# Side chains at the interface of a nanobody and an anti-sigma factor antagonist

The target, a bacterial anti-sigma factor antagonist: MNFIIAQDSNFTVIQSSIEKLDASNASDLKSELLLLNKSGVNSIILDLSKTRYCDSSGLSAILTANRLCKDTNGKFILCGLQENVAKMIRIAQLDKVLSISETITEAKSVLI

The starting binder, a nanobody: EVQLVESGGGVVQPGRSLRLSCAASGFTFDDFFMHWVRQAPGKGLEWIGNIFVEEVVHYNPSLKSLVTISRDDSTNTLYLQMNSLRAEDTAIYYCAKATPDGFGPGDIGGLDYWGKGTLVTVSS

Backbone model:
């Protein structure tokens, strides 16, 4: 079980248990996002607090989530980033594209 | 097998524009940073820029006003638009793919596959 999904009336929280987000599991994340979007979910908080590593395949999945939410007039918020992943996002300059909160509680407050 | 094939080079007059293409195959194109690099006759490699998605594009500051990088993930094609070409833009232009963990702008050492290049000659 890679994801715990908790739905609220205003948004959906996806808590990932993936330690290495890469080509081996990026498609699983994309599939979950597509299913949620088809069901009408367009505002998502993705909690990566257990993820210790993310490569460009993982980044592609994250940006897909962002695009799906934006295209359906919602918001996508990434939270719980470990230091190495946060640094990688800054090097790739994805912090200019993505909405990032430190904690899930902070992310929820942005959407309310 | 990873393949990168550049096209669109040729002889152009100074002040004109040129668009180069790079056809990619053998990998999941939209999962990687893609780069343009050039080499003028008798010179070293000069990084032009890279792109991941349309919102994430980085340029060599000295070339920023002259070039635009784009990609079309539906056709696995990388593009380089060059404007107001000068004689010093004469070079072989290469398309290159970053490694899965190659995120640094300007990091030529993080490029694992290169095309054969396409020659652009700016001459009156």
């Amino acid at each position: 079980m890679n994801f715990i999904i908790a739905q609220d009336s205003n948004f959906t929280v996806i808590q990932s248990s993936i330690e290495k987000l890469d080509a081996s599991n990026a498609s699983d994340l994309k599939s979950e996002l597509l299913l949620l979007n088809k069901s009408g979910v367009n505002s998502i908080i993705l909690d990566l607090s257990k993820t210790r590593y993310c490569d460009s395949s993982g980044l592609s999945a994250i940006l897909t989530a962002n695009r799906l939410c934006k295209d359906t007039n919602g918001k996508f918020i990434l939270c719980g980033l470990q230091e190495n992943v946060a640094k990688m996002i800054r090097i790739a300059q994805l912090d200019k594209v993505l909405s990032i909160s430190e904690t899930i509680t902070e992310a929820k407050s942005v959407l309310i | 097998e990873v393949q990168l094939v550049e096209s669109g080079g040729g002889v152009v007059q100074p002040g004109r524009s040129l668009r180069l293409s790079c056809a990619a195959s053998g990998f999941t194109f939209d999962d990687f940073f893609m780069h343009w690099v050039r080499q003028a006759p008798g010179k070293g490699l000069e990084w032009i820029g890279n792109i991941f998605v349309e919102e994430v594009v980085h340029y060599n500051p000295s070339l920023k006003s002259l070039v635009t990088i784009s990609r079309d993930d539906s056709t696995n094609t990388l593009y380089l638009q060059m404007n107001s070409l000068r004689a010093e833009d004469t070079a072989i232009y290469y398309c290159a793919k970053a490694t899965p963990d190659g995120f640094g702008p300007g990091d030529i050492g993080g490029l694992d596959y290169w095309g054969k290049g396409t020659l652009v000659t700016v001459s009156s």

The site is largely helical. Target residues L59, L63, M88, I91 and A92 offer a nonpolar surface, extended by the loop residues L94 and V97. Its polar groups include Y53, D55, S56, S57, S60 and Q93, along with the positively charged K30, R67 and K70.

All structures and outcomes here are computed predictions, plausible but untested by experiment. Numbering is sequential along each chain and follows no antibody scheme. Every replacement is in the binder, and each mutant is compared with the baseline, the best design so far.

## F103->I

Binder F103, in CDR3, lies against target D55, S56, L59 and M88. What happens when isoleucine replaces the ring?

The mutant ranks about the same, and the baseline stays. I103 keeps target M88 and adds I91, while binder D31 loses its hydrogen bond to target S57. An aromatic ring appears dispensable here.

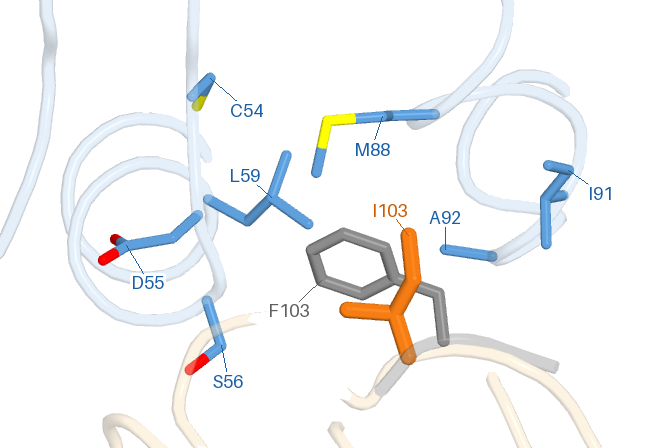
F103->I, with the old side chain gray, the new one orange, and target residues including L59, M88 and I91 blue. Dashes in these pictures mark polar contacts in a single prediction; some don't hold up in repeat predictions, and the text doesn't count them.

## F33->N

In CDR1, binder F33 rests on target A92. How does a small, polar asparagine fare?

The ranking hardly moves, so F33 stays. N33 finds no lasting partner, binder V56 leaves target L94, and binder H58 loses its hydrogen bond to target Q93. These contacts seem to count for little in this design.

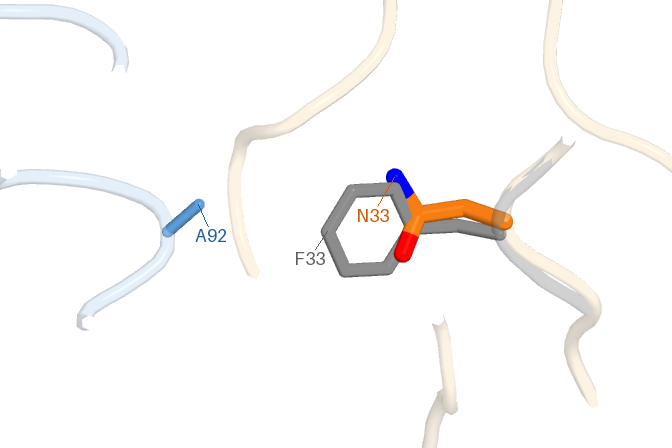
F33->N beside target A92.

## F52->Q

Binder F52, in CDR2, covers target S56, L59, S60 and L63. What does glutamine do in its place?

It ranks far worse and is dropped. Q52 only grazes target L63. A flexible, polar amide is probably a poor cover for the two leucines of this helix.

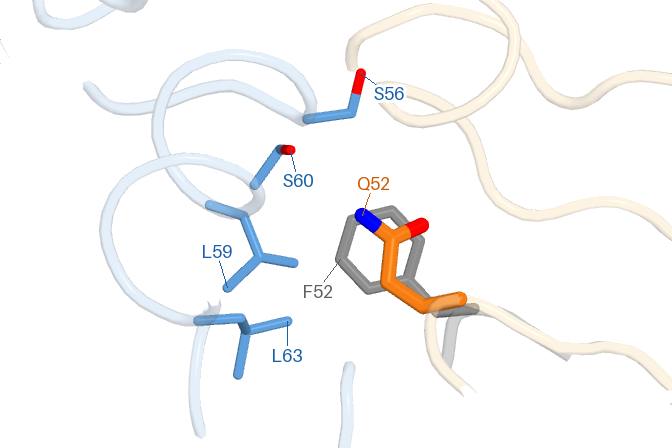
F52->Q with target S56, L59, S60 and L63.

## D101->I

Binder D101, in CDR3, just brushes target Y53. Does trading its charge for a nonpolar side chain matter?

The mutant ranks level with the baseline and is not kept. I101 settles against the target tyrosine, but the added contact brings no evident advantage.

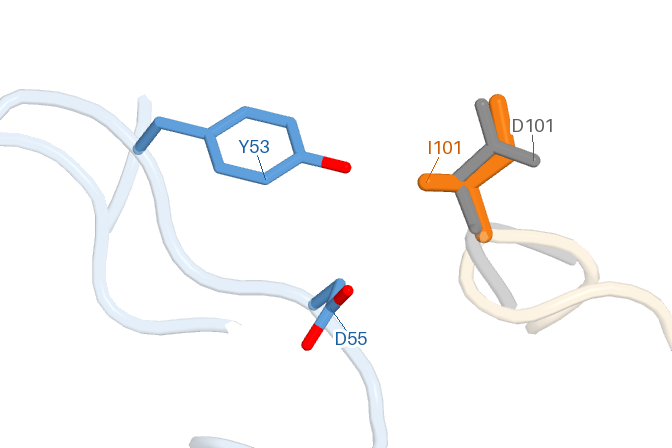
D101->I near target Y53 and D55.

## F103->L

Binder F103 still contacts target D55, S56, L59 and M88. How does leucine compare?

Leucine ranks far worse, and F103 remains. The mutant cannot be placed reliably on the target, so no contacts explain the result. Since isoleucine is tolerated at the same size, the position of the branch may matter.

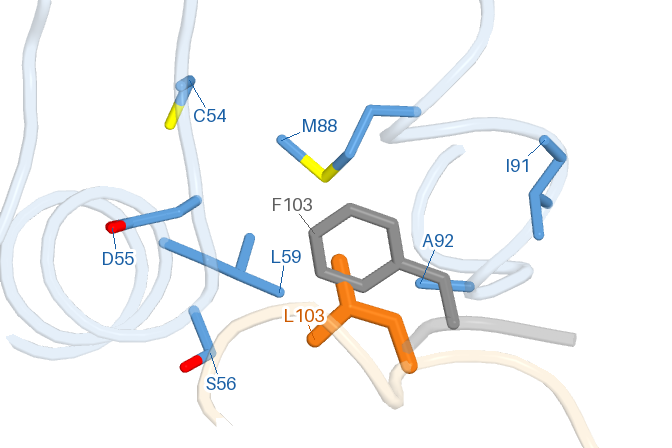
F103->L with target D55, S56, L59 and M88.

## G104->R

Binder G104, in CDR3, makes only glancing contact with target I91. What follows from giving it an arginine side chain?

This mutant ranks better and becomes the baseline. R104 lies against target I91, although binder F33 eases away from target A92. The likely benefit is that arginine's long hydrocarbon stem covers nonpolar surface beyond glycine's reach.

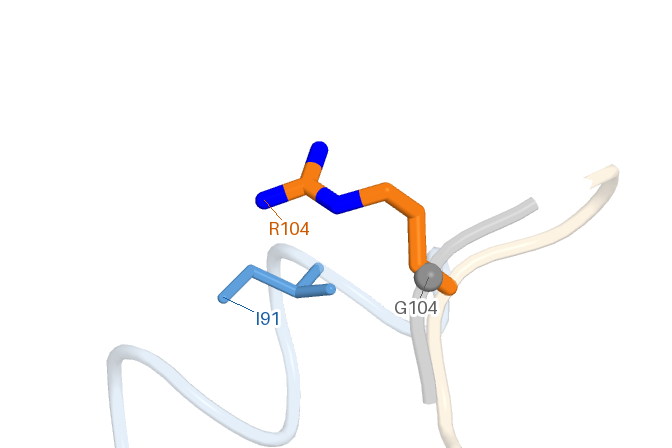
G104->R beside target I91.

## F32->L + F103->H

Binder F32, in CDR1, skims target S56, while binder F103 now meets target D55, S56, L59, M88 and A92. How do leucine and histidine fare together?

The pair ranks far worse and is discarded. L32 still skims target S56, H103 contacts only target M88 and I91, and binder D31 loses its hydrogen bond to target S57. A polar ring may suit this patch poorly, but the replacement at 32 could also contribute.

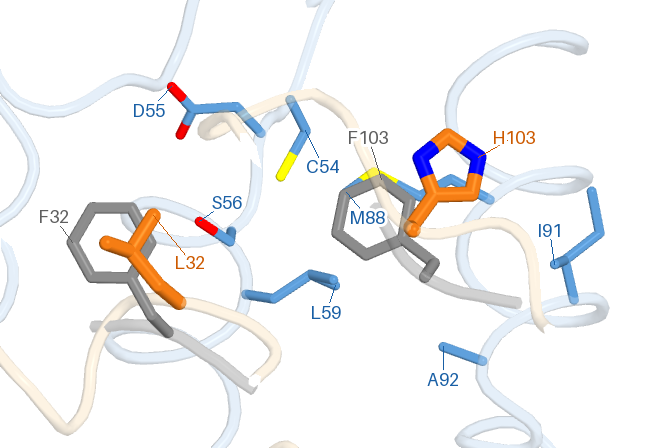
F32->L + F103->H with target S56, L59, M88 and I91.

## D31->L + F33->L

Binder D31, in CDR1, forms a salt bridge with target K30 and hydrogen bonds to S57, S60 and, through its backbone, S56. Binder F33 lightly touches target A92. What if both become leucine?

The result ranks far worse, with no dependable placement on the target, and the baseline stands. Leucine cannot reproduce aspartate's side-chain bonds, which is a plausible cause, though neither replacement is tested alone.

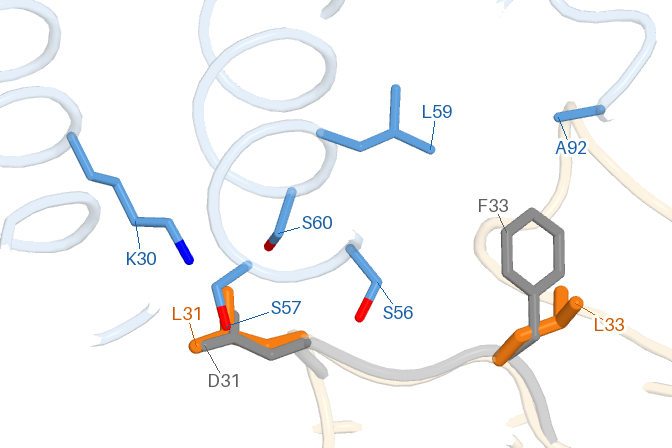
D31->L + F33->L laid onto the earlier design's pose, with target K30, S57, S60 and A92.

## V56->M

Binder V56, in CDR2, sits on target L94 and V97. What is the effect of the longer methionine?

The mutant ranks far worse, so valine stays. M56 keeps both partners and adds target Q93 and K96, so lost contact is not the explanation. A long, flexible chain may be costly to fit against this target loop.

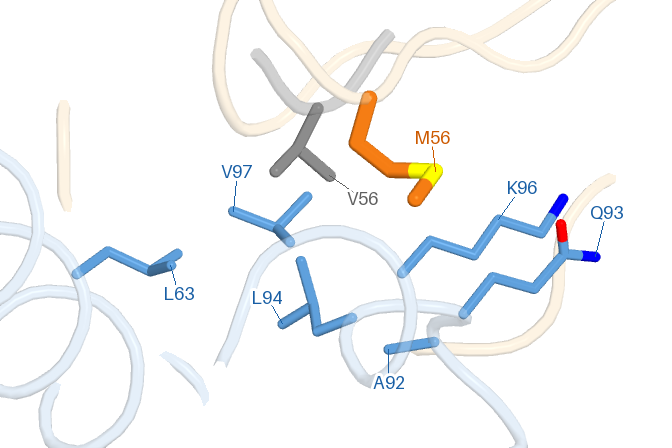
V56->M with target Q93, L94, K96 and V97.

## D31->G + F52->W

Binder D31 bonds with target K30, S56, S57 and S60, and binder F52 covers target S56, L59, S60 and L63. What comes of removing one side chain and enlarging the other?

Together they rank far worse, and neither is kept. G31 retains only the backbone hydrogen bond to target S56. W52 keeps phenylalanine's partners, and binder P105 gains target Q93. The lost polar bonds may be responsible, as may tryptophan's bulk.

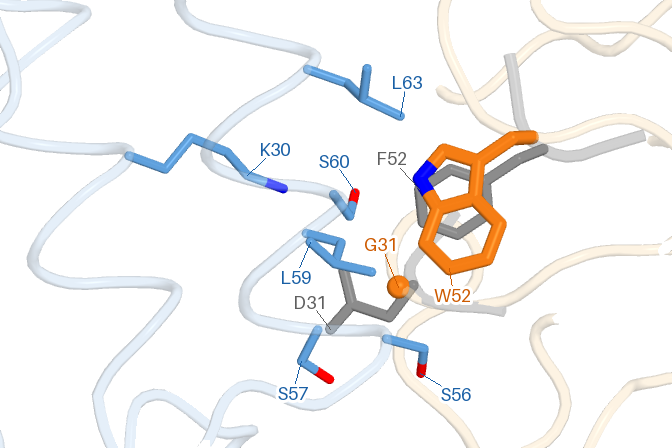
D31->G + F52->W with target K30, S57, L59, S60 and L63.

## F52->L + F103->V

Binder F52 spans target S56, L59, S60 and L63, while binder F103 spans target D55, S56, L59, M88 and A92. What happens when both rings give way to smaller aliphatic groups?

The double mutant ranks better and is the new baseline. L52 contacts target L59 and S60, and V103 contacts target M88 and A92. Binder D31 gains a backbone-to-backbone hydrogen bond with target S57 but gives up its bonds to K30 and S60. Binder F33 and E55 reach target S56 and R67, respectively. Smaller nonpolar groups may let the loops settle differently, though the credit belongs to the pair.

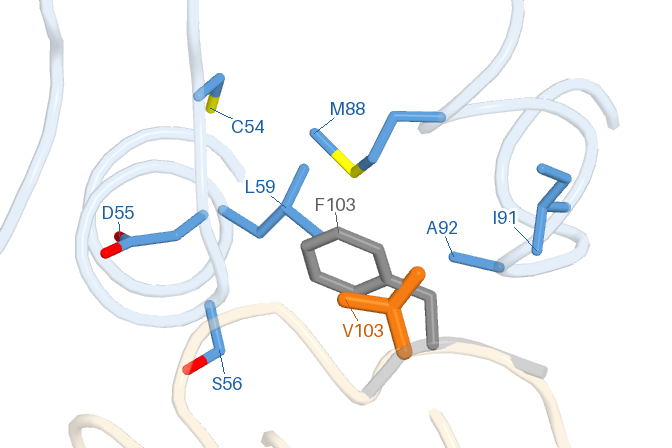
F103->V with target L59, M88 and A92.

## D30->H + D101->I

Binder D30, in CDR1, has a salt bridge to target K30 and a backbone hydrogen bond to target S60. Binder D101 grazes target Y53 and D55. How does replacing both acids turn out?

It ranks far worse, and both aspartates stay. H30 scarcely reaches target K30 and S60, while I101 again rests on target Y53. Because D101->I alone is neutral on an earlier baseline, the lost bonds at binder position 30 are the likelier cause.

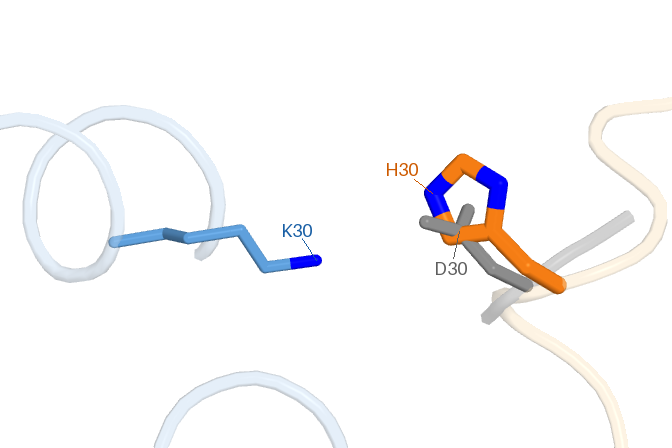
D30->H beside target K30.

## H58->N + P100->T

Binder H58, in CDR2, hydrogen-bonds to the backbone of target A92 and leans on Q93. Binder P100, in CDR3, touches target D55 and bonds through its backbone to target S56. What do asparagine and threonine change?

This combination ranks far worse and is set aside. T100 preserves proline's contacts, but N58 only brushes target A92 and Q93, and binder P105 loses target A92. Asparagine's shorter reach or the loss of proline's rigidity could be to blame.

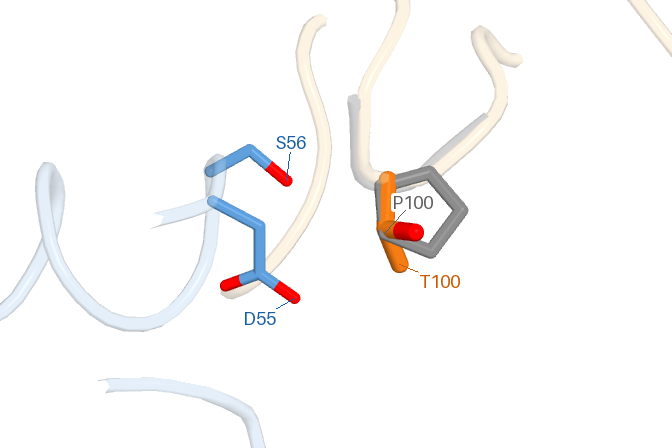
P100->T with target D55 and S56.

## V56->P

Binder V56 now lies against target L63 and L94. How does proline fare here?

Proline ranks better and is carried forward. P56 holds both partners and adds target V97. Binder F33 and V103 both gain target L59, binder H58 shifts its hydrogen bond to the backbone of target Q93, and binder E55 leaves target R67. The compact ring probably fits the patch while steadying CDR2.

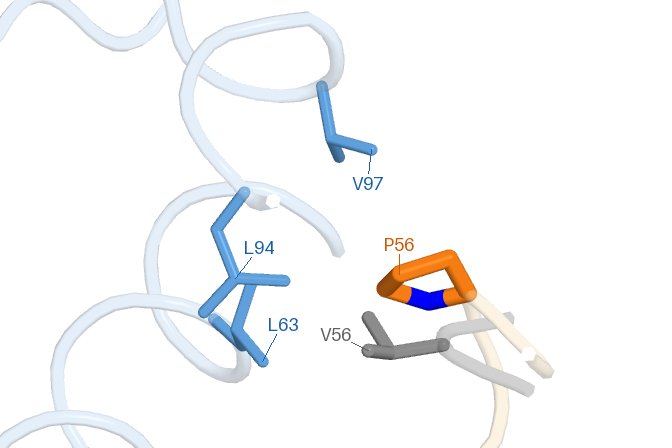
V56->P with target L63, L94 and V97.

## H58->I

Binder H58 rests on target Q93 and hydrogen-bonds to its backbone. What happens with isoleucine, whose side chain cannot form such a bond?

The two rank about equally, and histidine is retained. I58 still lies against target Q93, suggesting that contact here matters more than the hydrogen bond.

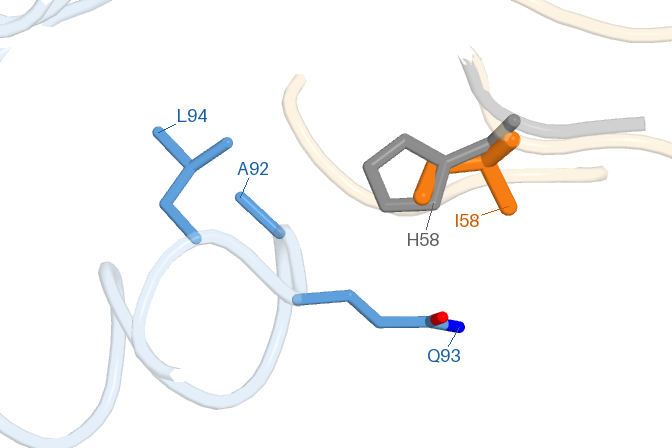
H58->I with target A92, Q93 and L94.

## V103->W + P105->M

In CDR3, binder V103 meets target L59, M88 and A92, and binder P105 meets target A92 and Q93. What do two larger side chains bring?

The mutant ranks far worse and is dropped. W103 trades target L59 for I91, and M105 keeps only target Q93. Binder F33 also loses target L59, and binder H58 moves from target Q93 to the A92 backbone, although binder D31 regains its salt bridge to target K30. Extra bulk or a looser loop may disturb the fit.

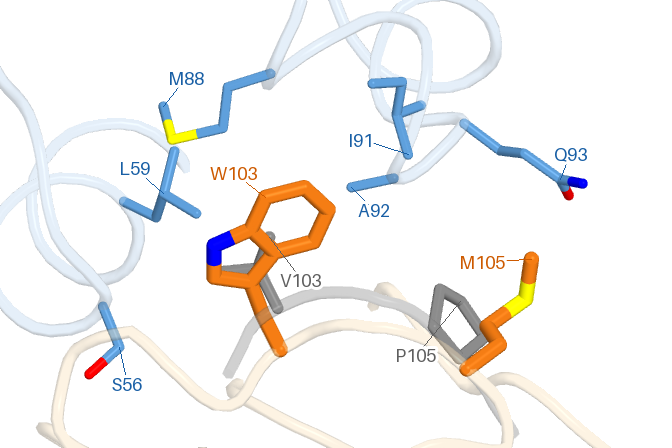
V103->W + P105->M with target L59, M88, I91, A92 and Q93.

## P56->L

Binder P56 touches target L63, L94 and V97. How does leucine compare on this patch?

It ranks worse, so proline stays. L56 reaches only target L94. Binder F33 and V103 lose target L59, and binder H58 loses its hydrogen bond to target Q93. As with methionine, a longer side chain seems to fit less well.

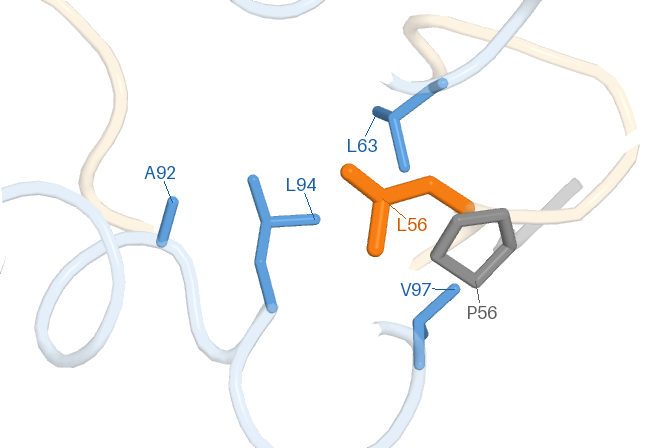
P56->L with target L63, L94 and V97.

## V103->T

Binder V103 sits among target L59, M88 and A92. What if threonine swaps one methyl group for a hydroxyl?

The ranking is essentially unchanged, and valine is kept. T103 holds target L59 and A92 but loses M88. Its similar branched shape may make up for the added polarity.

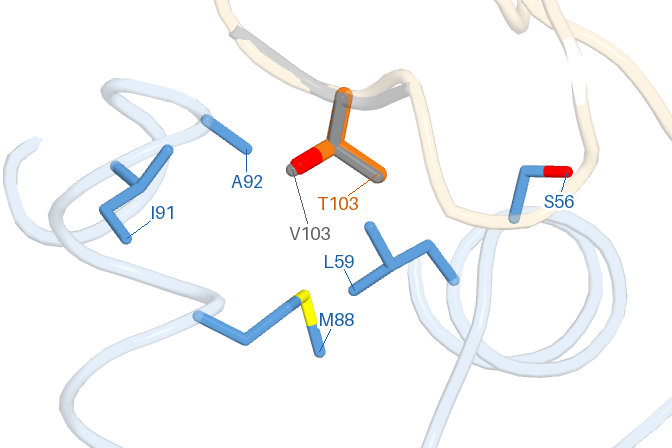
V103->T with target L59, M88 and A92.

## The resulting design and what the target wants

The best design overall: EVQLVESGGGVVQPGRSLRLSCAASGFTFDDFFMHWVRQAPGKGLEWIGNILVEEPVHYNPSLKSLVTISRDDSTNTLYLQMNSLRAEDTAIYYCAKATPDGVRPGDIGGLDYWGKGTLVTVSS

It carries F52->L + V56->P + F103->V + G104->R, ranks far better than the start, and has a confidently predicted interface.

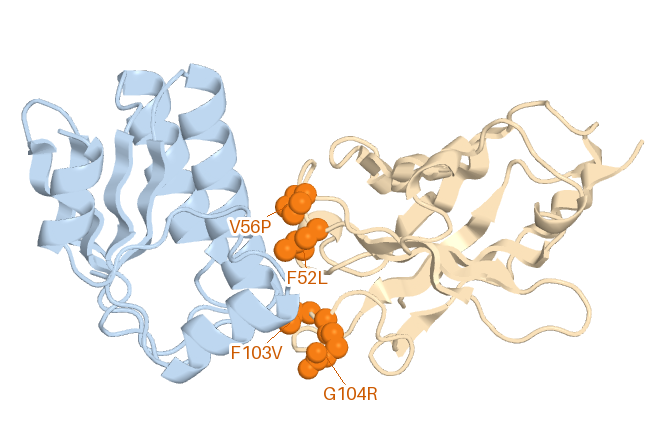
The final complex, with the target pale blue, the binder pale orange, and side chains that differ from the start as orange spheres.

The predictions favor compact nonpolar side chains at the center of the interface. Binder position 52 covers target L59 and L63, with leucine in the best design and phenylalanine also serviceable. Position 56 does best with proline against target L63, L94 and V97. Position 103, near target L59, M88 and A92, accepts phenylalanine or residues branched next to the backbone: valine, isoleucine and threonine. Arginine at 104 adds cover for target I91.

Around this center, the predictions favor keeping the polar contacts. Binder D30 pairs with target K30, while binder D31 and P100 make backbone hydrogen bonds to target S56. Binder E54 and E55 form salt bridges with target R67 and K70, though no mutant tests them. Binder positions 33, 58 and 101 each tolerate a single replacement.

The clearest choices to avoid are glutamine at 52, methionine or leucine at 56, and leucine at 103. Paired replacements also caution against removing binder D30, D31, P100 or P105, and against tryptophan at 52 or 103. Touching more target residues does not by itself improve predicted binding.